Side-chain swaps in a minibinder for cytochrome c

The target is cytochrome c from Saprospirales.

Target sequence: MVEDEKPQEAYTGRIKEVQLNDPLDEAMIEKGKSIYELKCSACHKLTDQRVVGPGWKGITKQRDPVWIMNMIVDPDAMLANDPTAQELLKECLVRMPNQNLSDEEARSVLEFMFFNDAKE

Starting binder sequence: MSKEERWREFKDAAIDLFREFIAEHGLSFEERQAVLAAVKYLEMALARKLGVLPVSDADIAAQLRRGESEIARRFLERVLRELPRYLQ

This is the structural model for those sequences.
């Protein structure tokens, strides 16, 4: 399909697959919580409340872990190329800034997101 | 009030003020980005001052660079005027 701007096709970011833990890793949860509080919580609540960006309630049930990882590690690329990310940006007060998280740090944040969704 | 509660309350108050400031001044999307950097700077600075989270010099410096603008400075002045109880 030839689409010259904001293609509707899913963009595949640099993260191609994600290994999940069952049960969840407690050390990763704690690390992810710390990163969330420092770098993410200004814009994202753990509830469904949208303050600046969308709340994280249910995010692991709504979005593929690979998509979530790519939004965390390279938000600029996702906002430039991914139609889903672009559509979500329309409801945000600001563009999600790059937080300079390593893949390991991002993976810990994802584990915390799973933890948050499990305690509903 | 614990240090963690003080920090969380500041975050809530600062983001509410940020939303009010956007509406009050009709900020463009780019202006909002600069003001957000000021919000994050204050949150990180307070977190480090209170010892509730580890905050690196690099984290602080990144926000200062992103928030170098007149509108962000005006927001910082507004926070100091309206929320000083959290920053002492």
């Amino acid at each position: 399909m030839v689409e010259d701007e904001k293609p509707q096709e899913a963009y595949t970011g640099r993260i191609k697959e994600v290994q999940l833990n069952d049960p969840l890793d407690e050390a990763m949860i704690e690390k992810g919580k710390s990163i969330y509080e420092l770098k993410c919580s200004a814009c994202h609540k753990l509830t469904d409340q949208r303050v600046v960006g969308p709340g994280w309630k249910g995010i692991t049930k709504q979005r593929d872990p690979v998509w979530i990882m790519n939004m965390i590690v390279d938000p600029d690329a996702m906002l430039a190329n991914d139609p889903t990310a672009q559509e979500l940006l329309k409801e945000c007060l600001v563009r999600m800034p790059n937080q300079n998280l390593s893949d390991e740090e991002a993976r810990s944040v994802l584990e915390f997101m799973f933890f948050n969704d499990a305690k509903e | 009030m614990s240090k963690e509660e003080r920090w969380r309350e500041f975050k809530d108050a600062a983001i509410d003020l940020f939303r009010e400031f956007i509406a009050e001044h009709g900020l463009s999307f780019e202006e909002r980005q600069a003001v957000l950097a000021a919000v994050k700077y204050l949150e990180m600075a307070l977190a480090r001052k209170l010892g509730v989270l580890p905050v690196s010099d690099a984290d602080i410096a990144a926000q200062l660079r992103r928030g170098e603008s007149e509108i962000a400075r005006r927001f910082l002045e507004r926070v100091l005027r309206e929320l000083p109880r959290y920053l002492q």

Every structure and outcome described here comes from computation, and no binding has been measured.

Round 1. What does A62→R, in the binder's third helix, do to the starting design?

Result: It comes out ahead in the prediction. Alanine makes no lasting contact, whereas arginine lies against the target's N100 and hydrogen-bonds to it. The binder's R66 gains a bond to N100 too. The added reach to this polar loop seems to outweigh placing a positive charge near the target's K39. This design becomes the template, the best so far, on which further swaps are made.

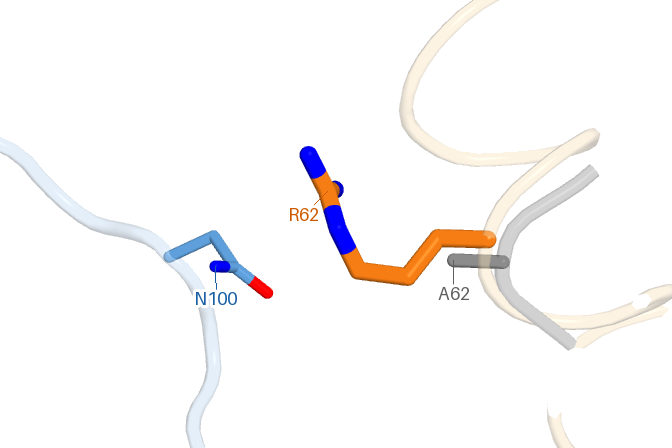
A62→R beside the target's N100, with the old side chain in gray, the new one in orange and target residues in blue. Here and below, any dashes link polar atoms that lie close in one sampled model; some don't hold up in repeat predictions, and the text doesn't count them.

Round 2. How does L76→K, in the fourth helix, compare with the template?

Result: The two score about level. Neither leucine nor lysine engages the target from here, which probably explains why the new charge makes so little difference. The template keeps L76.

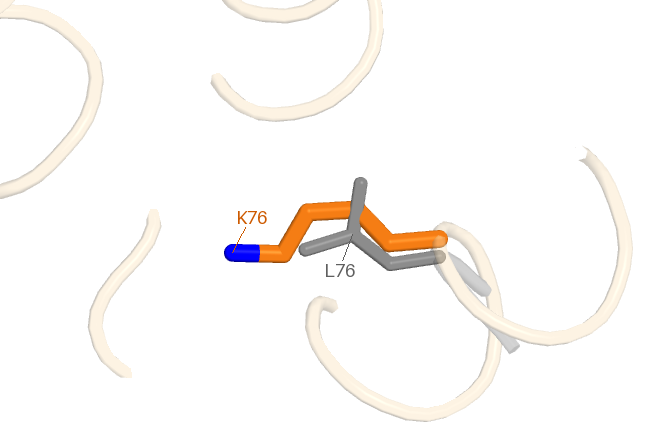
L76→K, with no target residue close enough to draw.

Round 3. What happens with R32→W in the second helix?

Result: The design falls far behind in the prediction. Arginine hydrogen-bonds to the backbone of the target's L93, and with tryptophan the binder cannot be placed reliably at all. A bulky, rigid ring is probably a poor substitute for a flexible chain that delivers a donor to the backbone. R32 stays.

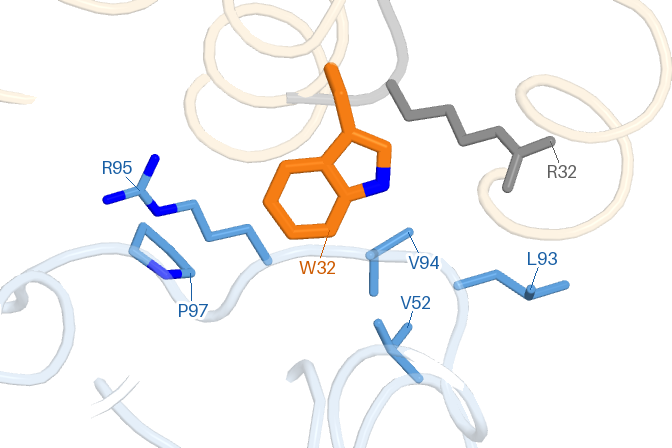
R32→W near the target's V52, L93, V94, R95 and P97.

Round 4. How do D59→A and R66→Q fare together in the third helix?

Result: The pair scores far below the template and is dropped. D59 forms a salt bridge with the target's K39, while R66 hydrogen-bonds to the target's N100 and N98 backbone. With both replaced, no dependable binding arrangement emerges. This round alone cannot divide the loss between them.

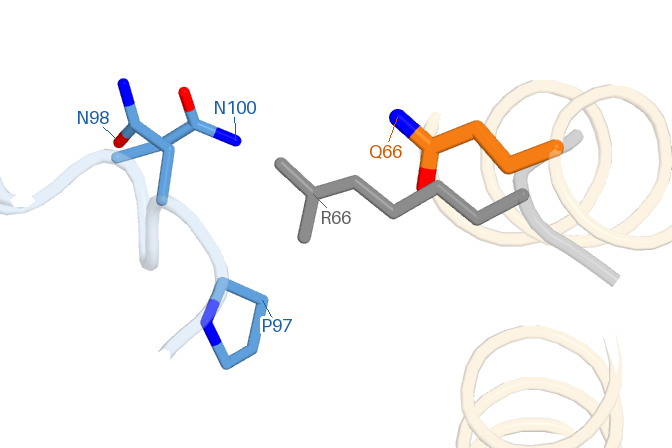
R66→Q near the target's P97, N98 and N100.

Round 5. What about I15→M in the first helix, along with Q33→S in the second?

Result: The prediction is essentially a tie. Methionine covers the same nonpolar patch as isoleucine, the target's A42, V51 and V52. Glutamine rests against the target's R95 and bonds to its backbone, while the shorter serine only grazes V94 and R95. That bond appears dispensable in this pairing, though opposing effects could be cancelling. Neither swap is kept.

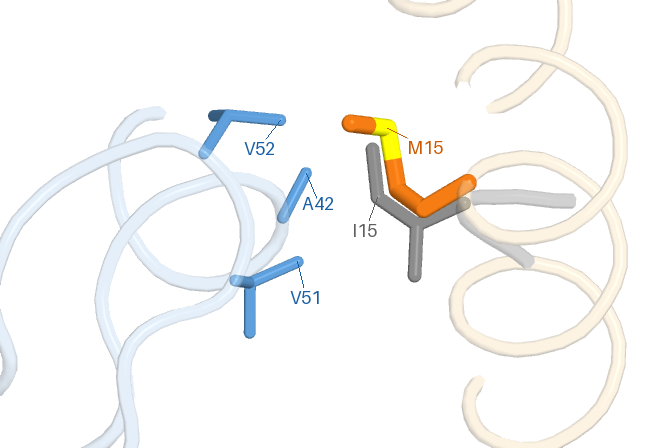
I15→M beside the target's A42, V51 and V52.

Round 6. Where does K11→M, in the first helix, leave the design?

Result: Far behind in the prediction. Lysine donates hydrogen bonds to the target's S41 and E37 backbone, and the methionine variant finds no convincing position on the target. Methionine is similar in length but has no charged amino group, so the polar tip is probably what counts. K11 remains.

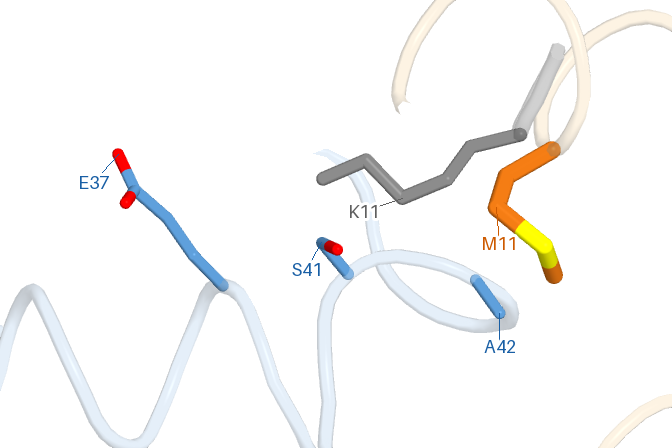
K11→M near the target's E37, S41 and A42.

Round 7. What is the effect of Q63→E in the third helix?

Result: It scores roughly even with the template. Neither the amide nor the acid holds a contact with the target. Elsewhere, the binder's M44 loses touch with the target's L38, at no evident overall cost. Q63 is retained.

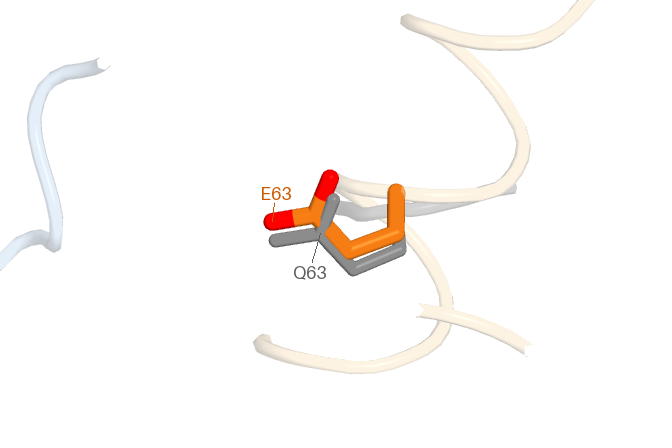
Q63→E, with no target residue near enough to show.

Round 8. How does the first helix take D12→Y?

Result: The variant scores below the template. Aspartate makes a salt bridge with the target's K45, which tyrosine merely brushes. The likely cost is the loss of a negative partner for that lysine, so D12 stays.

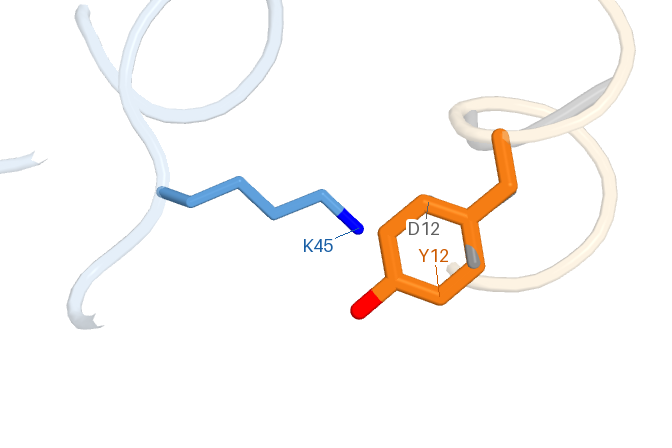
D12→Y next to the target's K45.

Round 9. What follows from R62→H in the third helix?

Result: Histidine comes out behind in the prediction. It bonds to the backbone of the target's N98 but gives up arginine's hold on N100. Other contacts go too: binder I15 with target A42, binder K40 with target Q99, and binder R66 with the N98 backbone. The shorter ring may change how the binder sits, and its new bond does not appear to compensate. The template keeps R62.

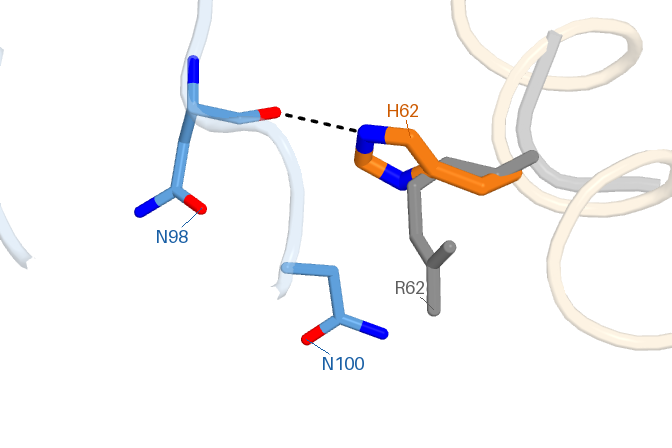
R62→H beside the target's N98 and N100.

Round 10. How does R66→Y, one helical turn along, compare?

Result: It lands behind the template in the prediction. Arginine's bonds to the target's N100 and N98 backbone vanish, and tyrosine forms nothing lasting in their place. The binder's R62 also loses its bond to N100. A stiff ring seems unable to present a donor where this loop accepts one, and the swap is discarded.

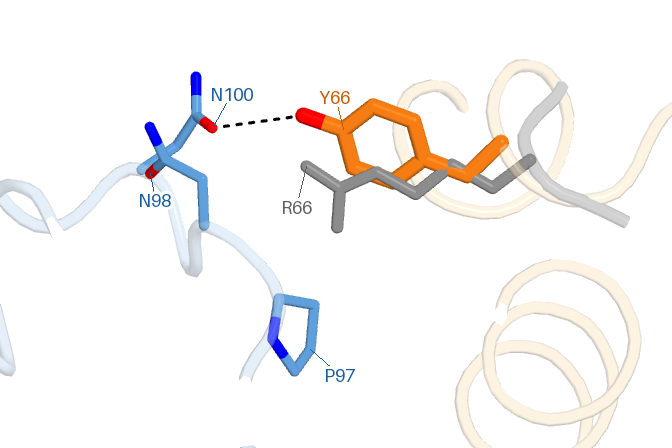
R66→Y near the target's P97, N98 and N100.

Round 11. What does R66→Q do on its own?

Result: This design scores below the template, which keeps R66. Glutamine can donate hydrogen bonds, but it is shorter than arginine and keeps neither the N98 nor the N100 contact on the target. Polarity alone seems insufficient. The drop is smaller than in round 4, suggesting that D59→A added to the loss there.

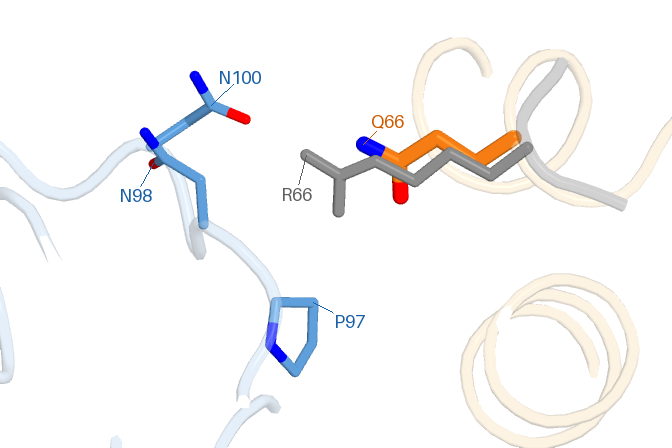
R66→Q, made alone, near the target's P97, N98 and N100.

Round 12. What comes of M44→T in the second helix?

Result: The prediction puts it far behind. Methionine lies against the target's L38, and with threonine the modelled complex becomes unreliable. Threonine may be too short to cover that leucine, and its branching suits a helix less well. Since the L38 contact lapsed without penalty in round 7, its loss is probably not the whole explanation. M44 stays.

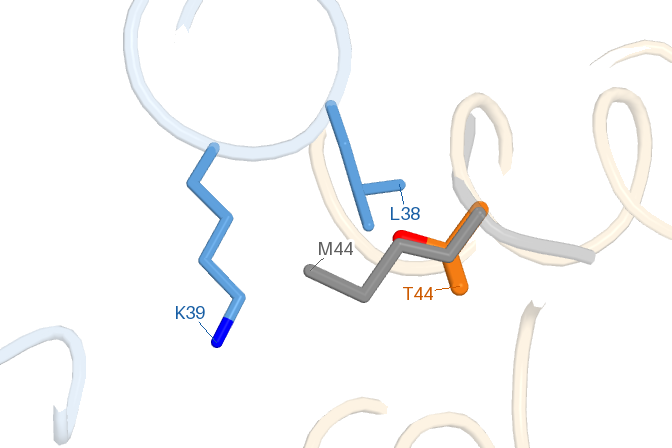
M44→T beside the target's L38 and K39.

Round 13. How does the design respond to D59→S in the third helix?

Result: It scores far below the template. Serine has no charge to replace aspartate's salt bridge with the target's K39, and the binder's placement becomes uncertain. Together with round 4, this points to a need for negative charge here, perhaps partly to offset the binder's nearby R62. D59 is kept.

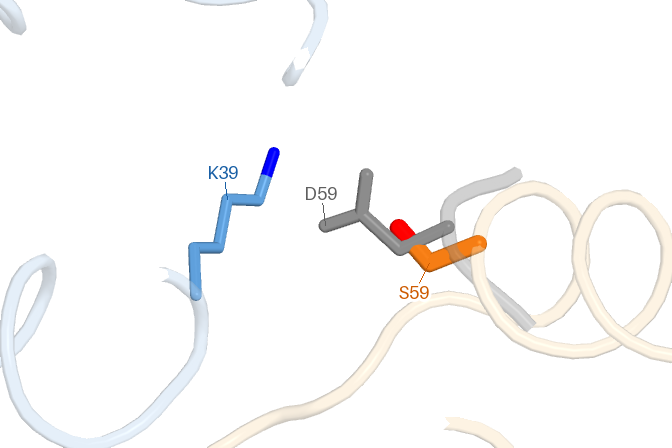
D59→S next to the target's K39.

Round 14. What does K40→Q bring to the second helix?

Result: Glutamine comes out ahead in the prediction and enters the template. Both residues hydrogen-bond to the target's Q99 and K39 backbone, so the contacts do not explain the gain. Possibly the neutral amide does the same job with less positive charge near the target's K39.

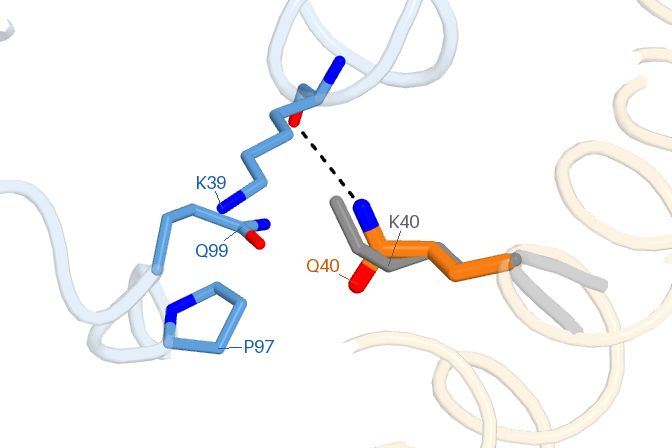
K40→Q near the target's K39, P97 and Q99.

Round 15. How does I15→V fare in the first helix?

Result: It finishes about level with the template, and I15 stays. The smaller valine still meets the target's A42 but no longer reaches V51 or V52. Along with the methionine in round 5, this suggests that the position tolerates nonpolar side chains of different sizes.

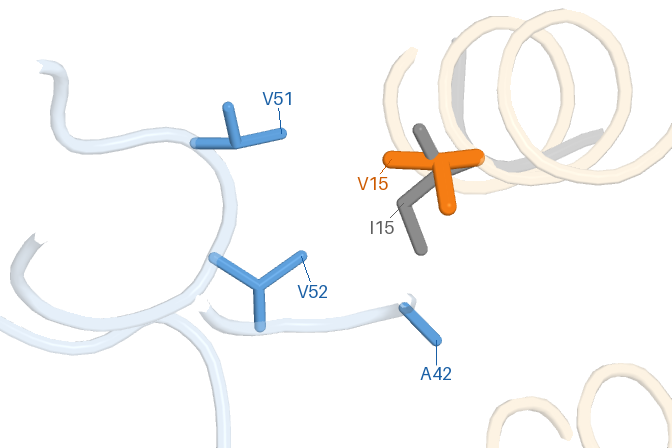
I15→V beside the target's A42, V51 and V52.

Round 16. What happens with R66→L in the third helix?

Result: Leucine scores below the template and is set aside. It cannot make arginine's side-chain bonds to the target's N98 and N100, and it finds no stable contact of its own. The binder's R62 shifts its bond from N100 to the N98 backbone. Aromatic, amide and aliphatic replacements all trail, so arginine's combination of reach and donor groups probably matters.

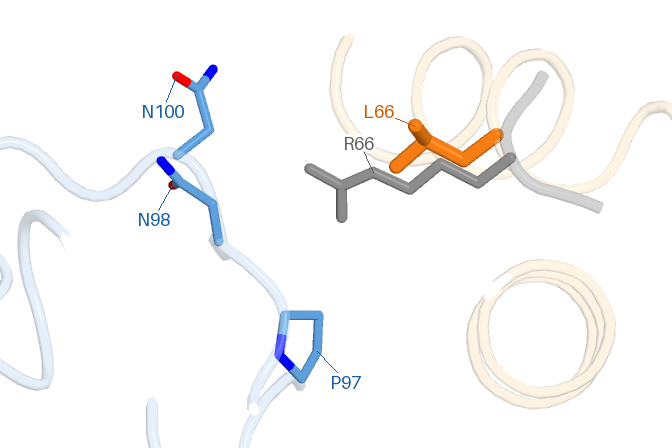
R66→L near the target's P97, N98 and N100.

Round 17. What do F29→L and E43→S do together in the second helix?

Result: The pair scores above the template, and both swaps are carried forward. Phenylalanine spreads over the target's L89, L93, V94 and R95, whereas leucine meets only V94. Glutamate just skims the target's A42, and serine sits clear. The binder's R8 gains a salt bridge with the target's E37, while binder I15 loses target V51 and binder Q40 loses its bond to target Q99. A small shift in seating that allows the salt bridge might explain the gain, but neither swap can be credited separately.

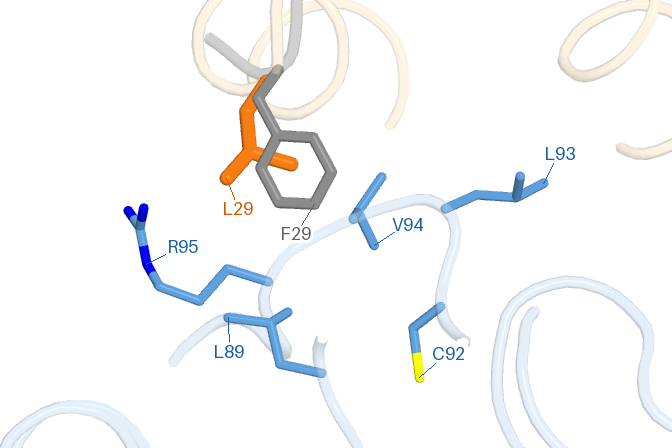
F29→L near the target's L89, C92, L93, V94 and R95.

Round 18. Where does M44→Y, in the second helix, stand against the template?

Result: The prediction has them about even, and M44 remains. Methionine now rests against the target's L38 and K39, while tyrosine keeps only L38. Set beside threonine in round 12, this suggests that a large side chain with ample nonpolar surface serves here, whether flexible or aromatic.

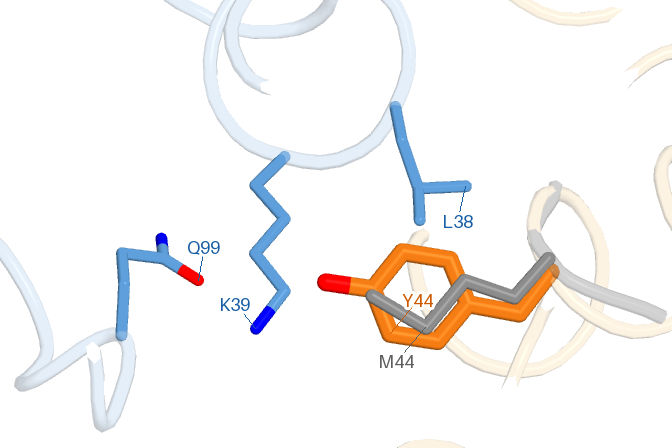
M44→Y beside the target's L38, K39 and Q99.

The best design overall is the one from round 17, carrying A62→R, K40→Q, F29→L and E43→S. It comes out far ahead of the starting design in the prediction, with a confidently modelled interface.

Final binder sequence: MSKEERWREFKDAAIDLFREFIAEHGLSLEERQAVLAAVQYLSMALARKLGVLPVSDADIARQLRRGESEIARRFLERVLRELPRYLQ

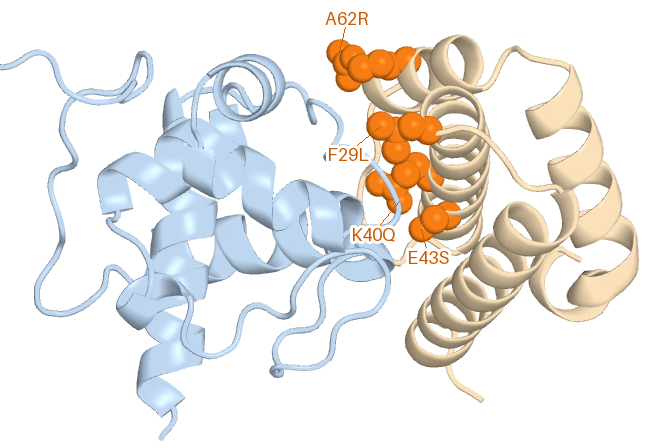
The whole final complex, with the target in pale blue, the binder in pale orange and side chains that differ from the start as orange spheres.

So what does this target want from a binder? The predictions favor well-placed charged side chains: acids at binder positions 59 and 12 for the target's K39 and K45, lysine at 11 for its S41 and E37 backbone, and arginine at 32 for its L93 backbone. They also favor arginines at binder positions 62 and 66 to reach the target's N98–N100 loop, and neutral glutamine over lysine at 40.

For nonpolar contact, they favor a large side chain such as methionine or tyrosine at binder position 44, against the target's L38. Position 15 accepts isoleucine, valine or, alongside Q33→S, methionine. Leucine at 29 and serine at 43 are favored as a pair. The binder's W7, F18, I22, L36 and L53 also cover the target in the model, and R8 pairs with its E37, but none of these is tested by a swap.

The changes to avoid, by these predictions, are above all removing the charge at binder position 11 or 59, putting tryptophan at 32 and shrinking 44 to threonine. Replacing D12, R62 or R66 costs less but still sets the design back, while the swaps at 63 and 76, which make no lasting contact with the target, offer no predicted gain.